Researcher: The target is Activator of Hsp90 ATPase homologue 1/2-like C-terminal domain-containing protein.

Target sequence: MTNTLNKSIYLKASKADVWAFLTDPDKLAMWFHKPKTALAQGDAYAMYGTTSGDKLMWGDIITATPHSYLEYTFTIAPMGDATSTVKWTLEDVAGGTRLSLVHEGLPAGEDAFVLTLALDKGWDGHFAQLRDALHGAD

Starting nanobody, numbered sequentially: QVQLVESGGGLVQPGGSLRLSCAASGFLVRLSLMIWVRQAPGKGPEWIAYILGDVPDSRDDSTKGRFTISRDNAKNTLYLQMTSLKPEDTALYYCARLLFSRGSIKYRGPGTQVTVSS

A model of the two together, with the target as the first chain:
């Protein structure tokens, strides 16, 4: 049994702009973590803390359909050699883009609920930073 | 070898404060999912705070904002700052590292006793 996180946000930006913020190292560093190279289908990837330089997450890019869909596996240290899957979907809406996240395959069980809480809160924080980066700081 | 050793417990009057420490070896606290758990006599374990990496830390509000988790990466040490202590906070407190590579694995220390009484 596994847990799944589902989240959506609305961004005042085109799908092309949002896609760049999901795949380009310098843009990812503004709101998330920084990979060494742009995320590309078929590549192994790792992302690093922008201050610490620590390797924070890693996996493989399964599907990268520009401006539309990005899927990669997701492992962080508490997961050991286990993996989960992150799926990003971009949809045009009037005035911008709807960005949706599905993070599935997370460990389940009573102790694993804490990991789900940590990731749930972590994604909310990252989404706030993404919105700020794309909409500009006040 | 993974090892966790708690300290800082003791007897304290209601309204008092304590800072618990959890010294870790064999792994890096800054890259780990760490929790504090308490177990009062005759009750099941209750997790009360957690911290994970660069993700914003958070805590269980069952303590109503009185307990704060933190860590010192240079010392590889986890902390629990406890304030406004109440008799109901009396429990064995221990830290744990959660790892999920082959099912749920919980590495814990022996704990430190906190007793809140007049």
């Amino acid at each position: 049994m596994t847990n799944t996180l589902n989240k959506s946000i609305y961004l005042k930006a085109s799908k092309a702009d949002v896609w760049a913020f999901l795949t380009d190292p310098d843009k990812l560093a503004m709101w998330f973590h920084k990979p060494k190279t742009a995320l590309a289908q078929g590549d192994a990837y790792a992302m690093y803390g922008t201050t610490s330089g620590d390797k924070l997450m890693w996996g493989d890019i399964i599907t990268a359909t520009p401006h539309s869909y990005l899927e990669y596996t997701f492992t962080i240290a508490p997961m050991g050699d286990a993996t989960s899957t992150v799926k990003w979907t971009l949809e045009d809406v009037a005035g911008g883009t709807r960005l949706s996240l599905v993070h599935e395959g997370l460990p389940a069980g009573e102790d694993a609920f804490v990991l789900t809480l940590a990731l749930d809160k972590g994604w909310d924080g990252h989404f706030a930073q993404l919105r700020d980066a794309l909409h500009g700081a006040d | 070898q993974v090892q966790l050793v708690e300290s800082g417990g003791g007897l304290v009057q209601p309204g008092g404060s304590l800072r618990l420490s959890c010294a870790a070896s064999g792994f890096l606290v800054r890259l780990s999912l760490m929790i504090w758990v308490r177990q009062a006599p005759g009750k099941g374990p209750e997790w009360i705070a957690y911290i994970l990496g660069d993700v914003p830390d958070s805590r269980d509000d069952s303590t109503k904002g009185r307990f704060t988790i933190s860590r010192d990466n240079a010392k590889n040490t986890l902390y629990l700052q406890m304030t406004s202590l109440k008799p109901e906070d009396t429990a064995l407190y221990y830290c744990a590292r959660l790892l999920f590579s082959r099912g749920s694995i919980k590495y814990r220390g022996p704990g430190t006793q906190v007793t809140v009484s007049s």

Modeller: The structures, and every verdict on whether binding rises, falls or holds, are computed rather than measured.

Researcher: Does Ser101Glu, in CDR3, make the nanobody a better binder?

Modeller: No, it is predicted to be about the same. Serine rests against target Gly80. Glutamate also reaches target Asp81, but that brings two negative charges together, which may offset the added contact. The starting design remains our reference, the best so far.

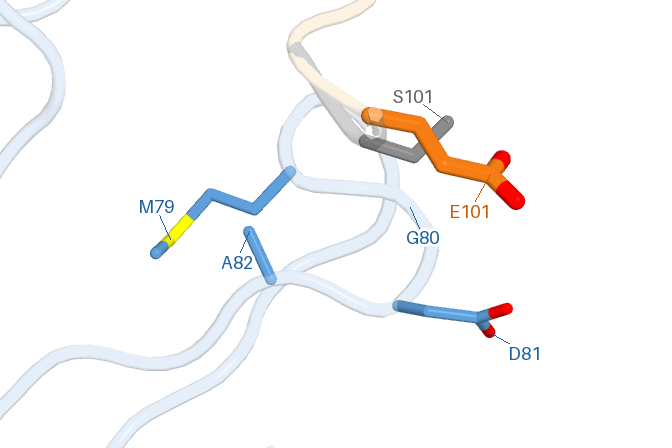
Ser101Glu, with the old side chain gray, the new one orange, and target Met79, Gly80, Asp81 and Ala82 blue. The close-ups each come from a single predicted structure, whose polar contacts are dashed; the text goes by what most predictions agree on, which may be fewer bonds.

Researcher: After Leu31Asp, in CDR1, how well does it bind?

Modeller: Less well than before, the predictions say. Leucine lies against target Asp54, whereas aspartate leaves it and touches target Ala77. A short, acidic side chain probably cannot reproduce leucine's fit there.

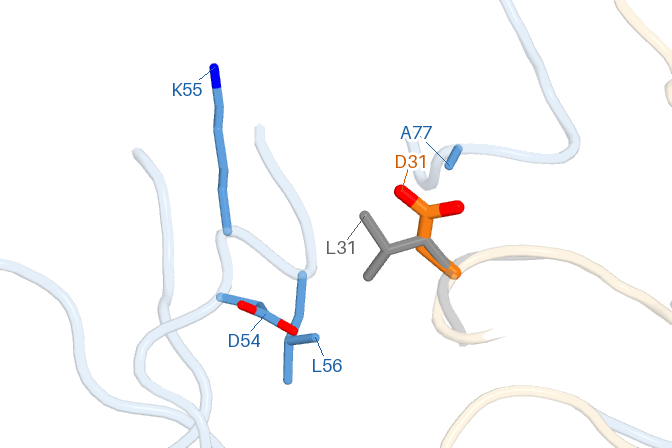
Leu31Asp with target Asp54, Lys55, Leu56 and Ala77.

Researcher: Does Lys106Arg, in CDR3, weaken binding?

Modeller: No, it strengthens predicted binding, so this variant becomes the reference. Both residues form a salt bridge with target Asp111, and binder Leu98 now also meets target Val114. Arginine's broad, flat charged group may engage the carboxylate in a way that seats the loop better.

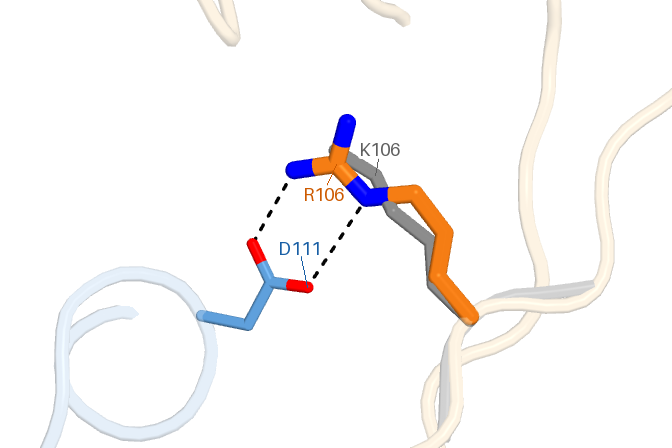
Lys106Arg with target Asp111.

Researcher: How does the Ser101Thr variant compare with the reference in affinity?

Modeller: It is expected to match it closely. In this reference, serine touches target Gly80 and hydrogen-bonds to Asp81, while threonine only grazes those two and Met79. Serine's contacts therefore seem to contribute little. The mutation is not kept.

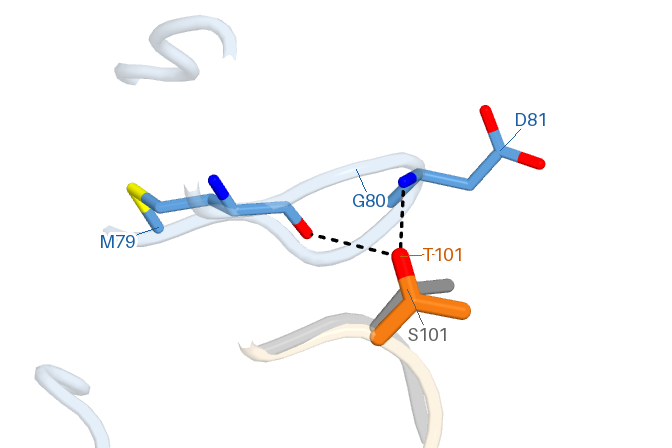
Ser101Thr with target Met79, Gly80 and Asp81.

Researcher: Does Asp54Glu, in the nanobody's CDR2, improve binding?

Modeller: No, modelled binding is much the same, and aspartate stays. It has no stable partner, while the longer glutamate hydrogen-bonds to target Ser52 and touches target Leu56. Around target Lys121, however, binder Val55 loses its contact, Pro56 loses its backbone hydrogen bond, and Asp57 trades a salt bridge for a backbone hydrogen bond. The gains and losses may cancel.

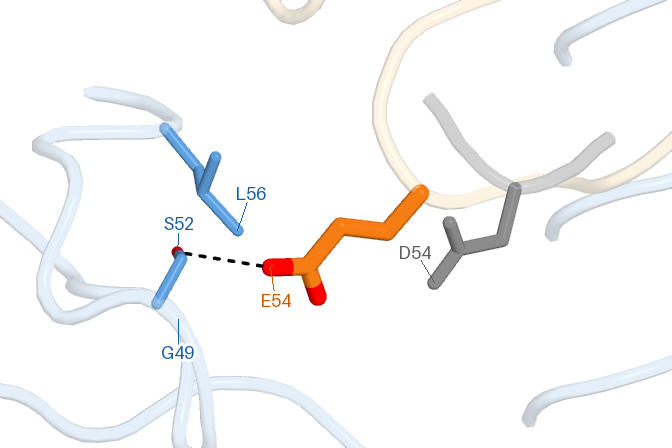
Binder Asp54Glu with target Gly49, Ser52 and Leu56.

Researcher: How well does the nanobody bind after Phe100Trp, in CDR3?

Modeller: It is predicted to bind less well. Phenylalanine nestles among target Pro107, Asp111, Ala112 and Leu115, with a main-chain hydrogen bond to Pro78. Tryptophan keeps that bond and Pro107 and reaches target Ala82, but loses the rest. Binder Leu98 and Ser101 also lose contacts, though Asp57 gains one. The larger ring apparently fits this site poorly.

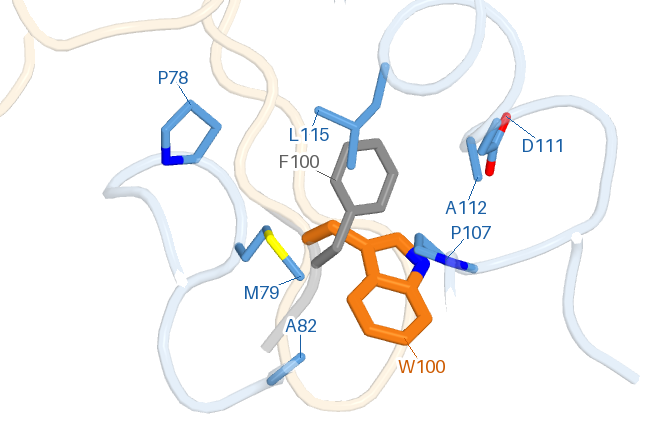
Phe100Trp with target Pro78, Ala82, Pro107, Asp111, Ala112 and Leu115.

Researcher: Does Leu31Val weaken binding?

Modeller: Yes, in the predictions it does. Valine still touches target Asp54, and binder Asp57 gains contact with target Lys121, so the contacts don't explain the drop. The shorter side chain may simply fit less snugly.

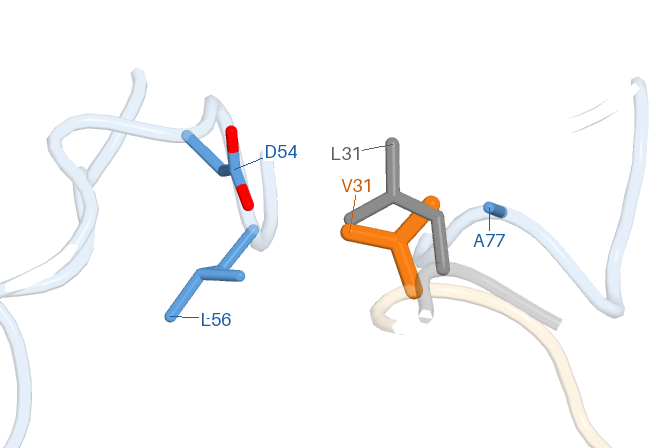
Leu31Val with target Asp54, Leu56 and Ala77.

Researcher: How does Ser58Phe, in CDR2, compare with the reference?

Modeller: It outperforms the reference in computed binding and is carried forward alongside Arg106. Neither serine nor phenylalanine makes a lasting contact with the target, and elsewhere binder Ser101 comes away from target Gly80. Nothing in these contacts accounts for the gain.

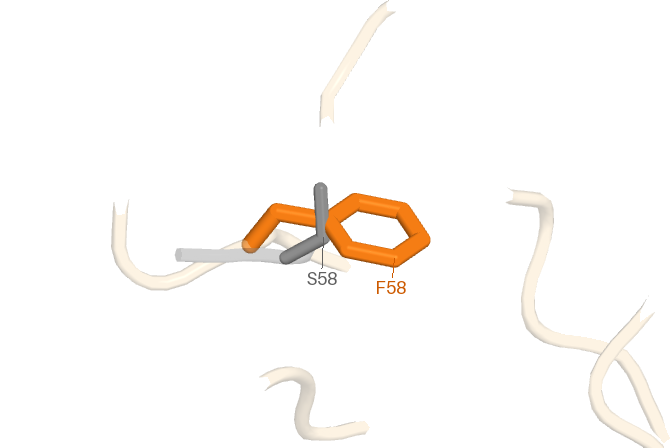
Ser58Phe, with no target residue near enough to draw.

Researcher: Does Leu98Arg, in CDR3, make it a better binder?

Modeller: No, it is predicted to be a far worse one. Leucine sits against target Asp111 and Val114. Arginine forms a salt bridge with Asp111 but leaves Val114. Binder Leu33 and Trp47 lose Val114 too, and Leu33 also loses target Leu115. New CDR2 contacts, including a salt bridge from binder Asp54 to target Lys121, do not compensate. The long, charged side chain probably disrupts the hydrophobic centre of the interface.

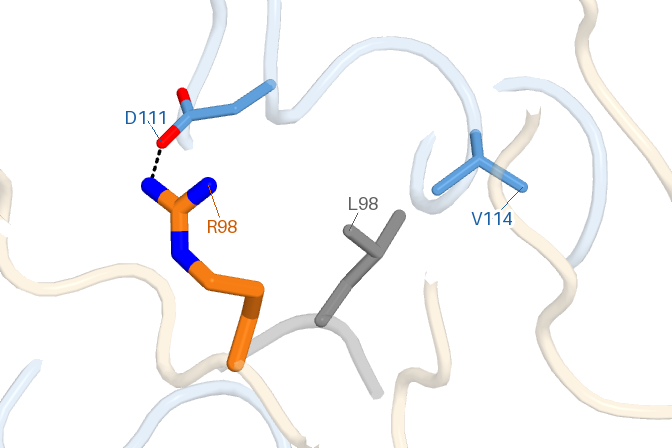
Leu98Arg with target Asp111 and Val114.

Researcher: After Ser104Asn, also in CDR3, how well does it bind?

Modeller: About as well as before, by prediction. Serine just brushes target Asp111, and asparagine is similarly loose beside target Ala108, Gly109 and Ala112. Exchanging such marginal contacts seems to matter little, and the reference stands.

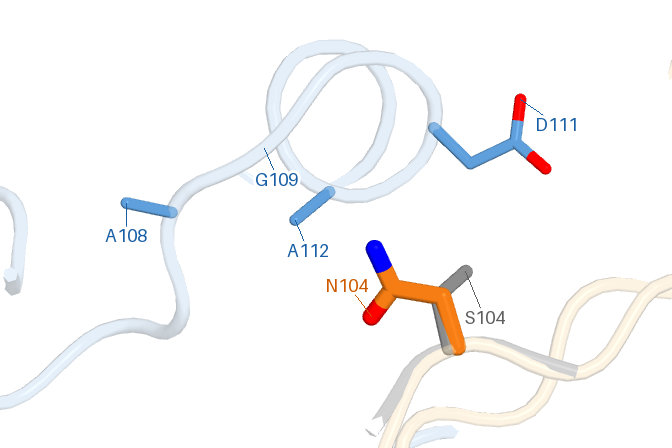
Ser104Asn with target Ala108, Gly109, Asp111 and Ala112.

Researcher: Is binding weakened by Leu31Ile?

Modeller: Yes, it is expected to weaken. Isoleucine keeps the contact with target Asp54 and adds Ala77, so no lost partner explains this trial. Since aspartate, valine and even leucine's own isomer all fall short, the position probably depends on leucine's shape as well as its hydrophobicity.

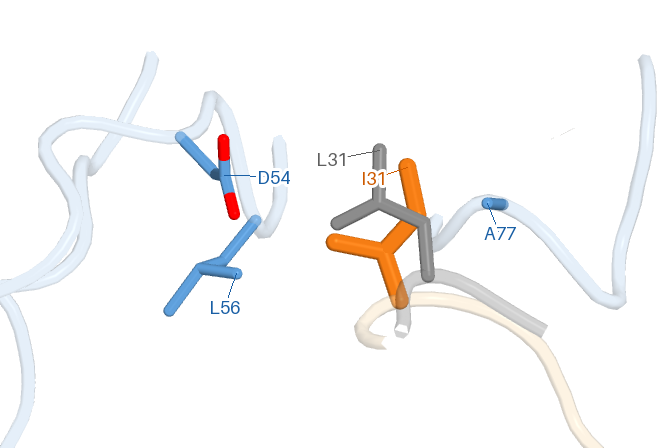
Leu31Ile with target Asp54, Leu56 and Ala77.

Researcher: Where does Leu52Val, in CDR2, stand against the reference?

Modeller: Its predicted affinity falls short. Leucine presses against target Ala118, while valine only skims Ala118 and Pro78. Binder Tyr50 also loses its hydrogen bond to the backbone of target Leu117, although Ser101 regains target Gly80. Being a carbon shorter, valine likely lacks the reach to rest on the helix.

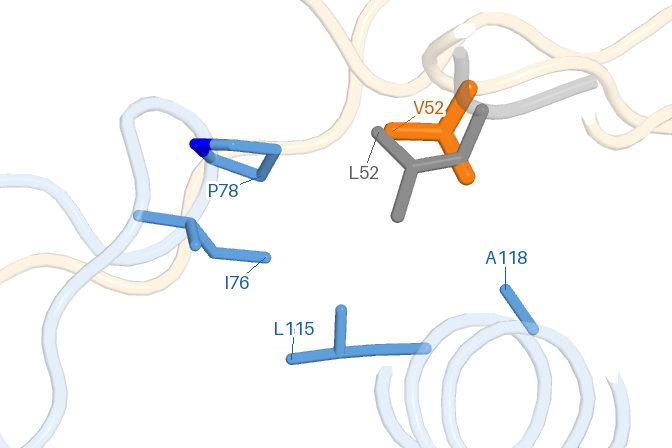
Leu52Val with target Ile76, Pro78, Leu115 and Ala118.

Researcher: Does Ser104Ala give a better binder?

Modeller: No, the prediction is essentially unchanged, so serine stays. Both residues make only glancing contact with target Asp111. Together with the asparagine trial, this suggests that the serine hydroxyl is dispensable.

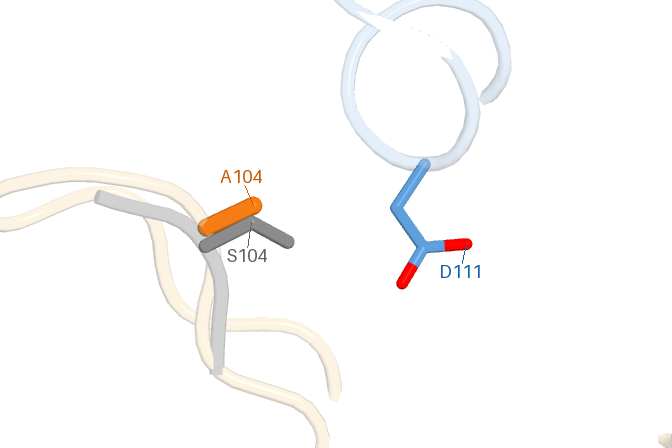
Ser104Ala with target Asp111.

Researcher: With Leu98Ile, how well does the nanobody bind?

Modeller: It is modelled to bind about as well as before. Isoleucine keeps target Asp111 and loses Val114, while binder Phe100 adds contact with target Met79, and Arg106 with Asp111. Unlike arginine, it leaves binder Leu33 and Trp47 on Val114, which may be why it is tolerated. The reference keeps leucine.

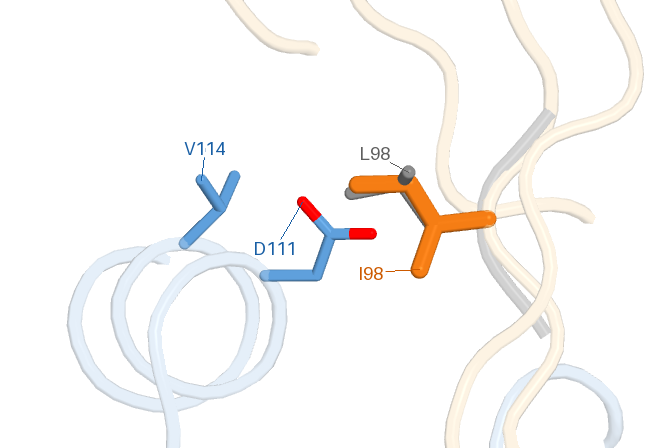
Leu98Ile with target Asp111 and Val114.

Researcher: Does Pro56His, in CDR2, weaken binding?

Modeller: No, computed binding strengthens, and this becomes the reference. Both residues make a backbone hydrogen bond to target Lys121, and binder Tyr50 loses its bond to the backbone of target Leu117, so the contacts leave the gain unexplained. Removing proline's ring might let the loop relax, but that is conjecture.

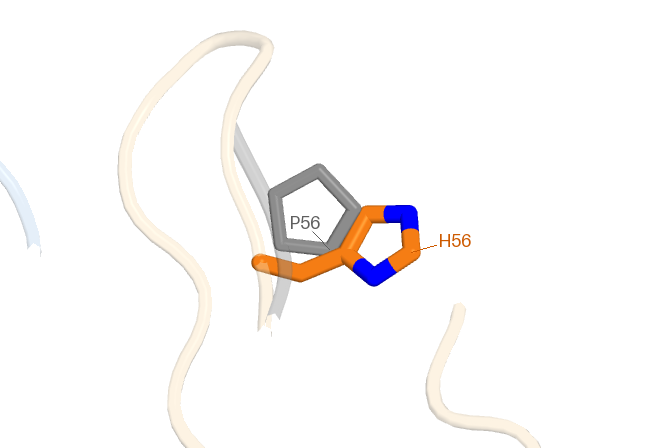
Pro56His, with no target residue close enough to show.

Researcher: How does Tyr50Ala, also in CDR2, compare with the reference?

Modeller: It falls far short in predicted affinity. Tyrosine spans target Val114, Leu117 and Ala118, while alanine reaches only Val114. Binder Trp47 shifts from target Val114 and Leu117 to Glu110, and binder Leu33 loses target Leu115. Binder Leu52 picks up Leu115 and binder Asp54 forms a salt bridge with target Lys121, without making up the loss. The aromatic ring appears to support the neighbouring hydrophobic contacts as well as its own.

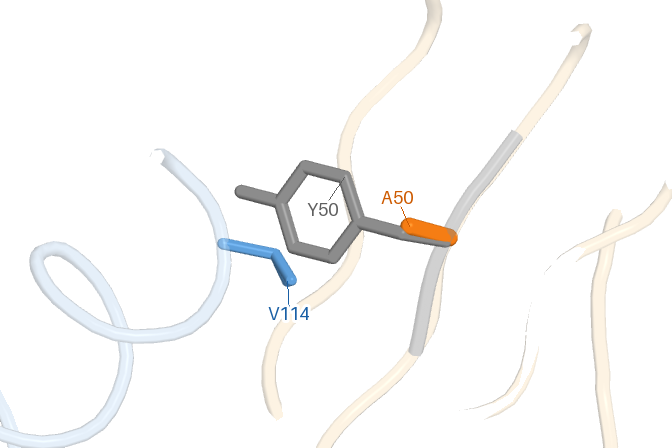
Tyr50Ala with target Val114, the old binder laid onto the new pose.

Researcher: Which design is best overall?

Modeller: The Pro56His/Ser58Phe/Lys106Arg variant, which is predicted to bind far better than the start and has a confidently modelled interface.

Its sequence: QVQLVESGGGLVQPGGSLRLSCAASGFLVRLSLMIWVRQAPGKGPEWIAYILGDVHDFRDDSTKGRFTISRDNAKNTLYLQMTSLKPEDTALYYCARLLFSRGSIRYRGPGTQVTVSS

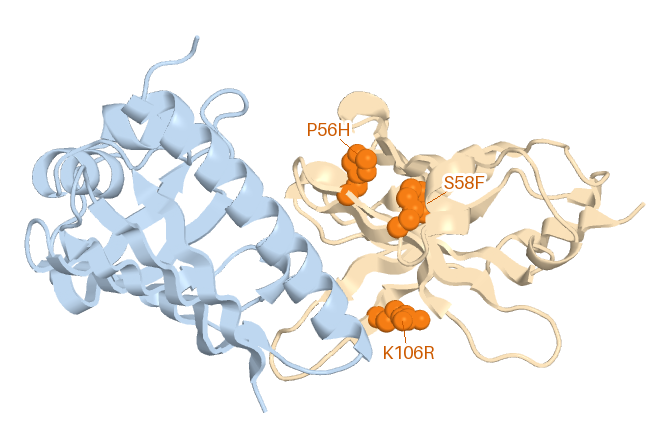
The final complex, with the target pale blue, the binder pale orange and the Pro56His/Ser58Phe/Lys106Arg side chains as orange spheres.

Researcher: What does this target want from a binder?

Modeller: The predictions favor hydrophobic cover for target Pro78 and the helical face of Val114, Leu115, Leu117 and Ala118. Binder Leu33, Trp47, Tyr50, Leu52, Leu98, Leu99 and Phe100 provide it. Among the variants tried, that means tyrosine's ring at 50, leucine's reach at 52, leucine or isoleucine at 98 and phenylalanine at 100, with leucine also preferred at 31.

Around this core, binder Arg30 pairs with target Asp54, binder Asp57 with target Lys121, and binder Arg106 with target Asp111, where arginine is favored over lysine. Binder His56 and Phe58 are favored for reasons the contacts do not reveal, while positions 101 and 104 tolerate the mutations tried.

The predictions argue against shrinking binder residues 50 or 52, enlarging 100, reshaping 31 or placing arginine at 98. In these trials, extra salt bridges do not make up for a disrupted hydrophobic core.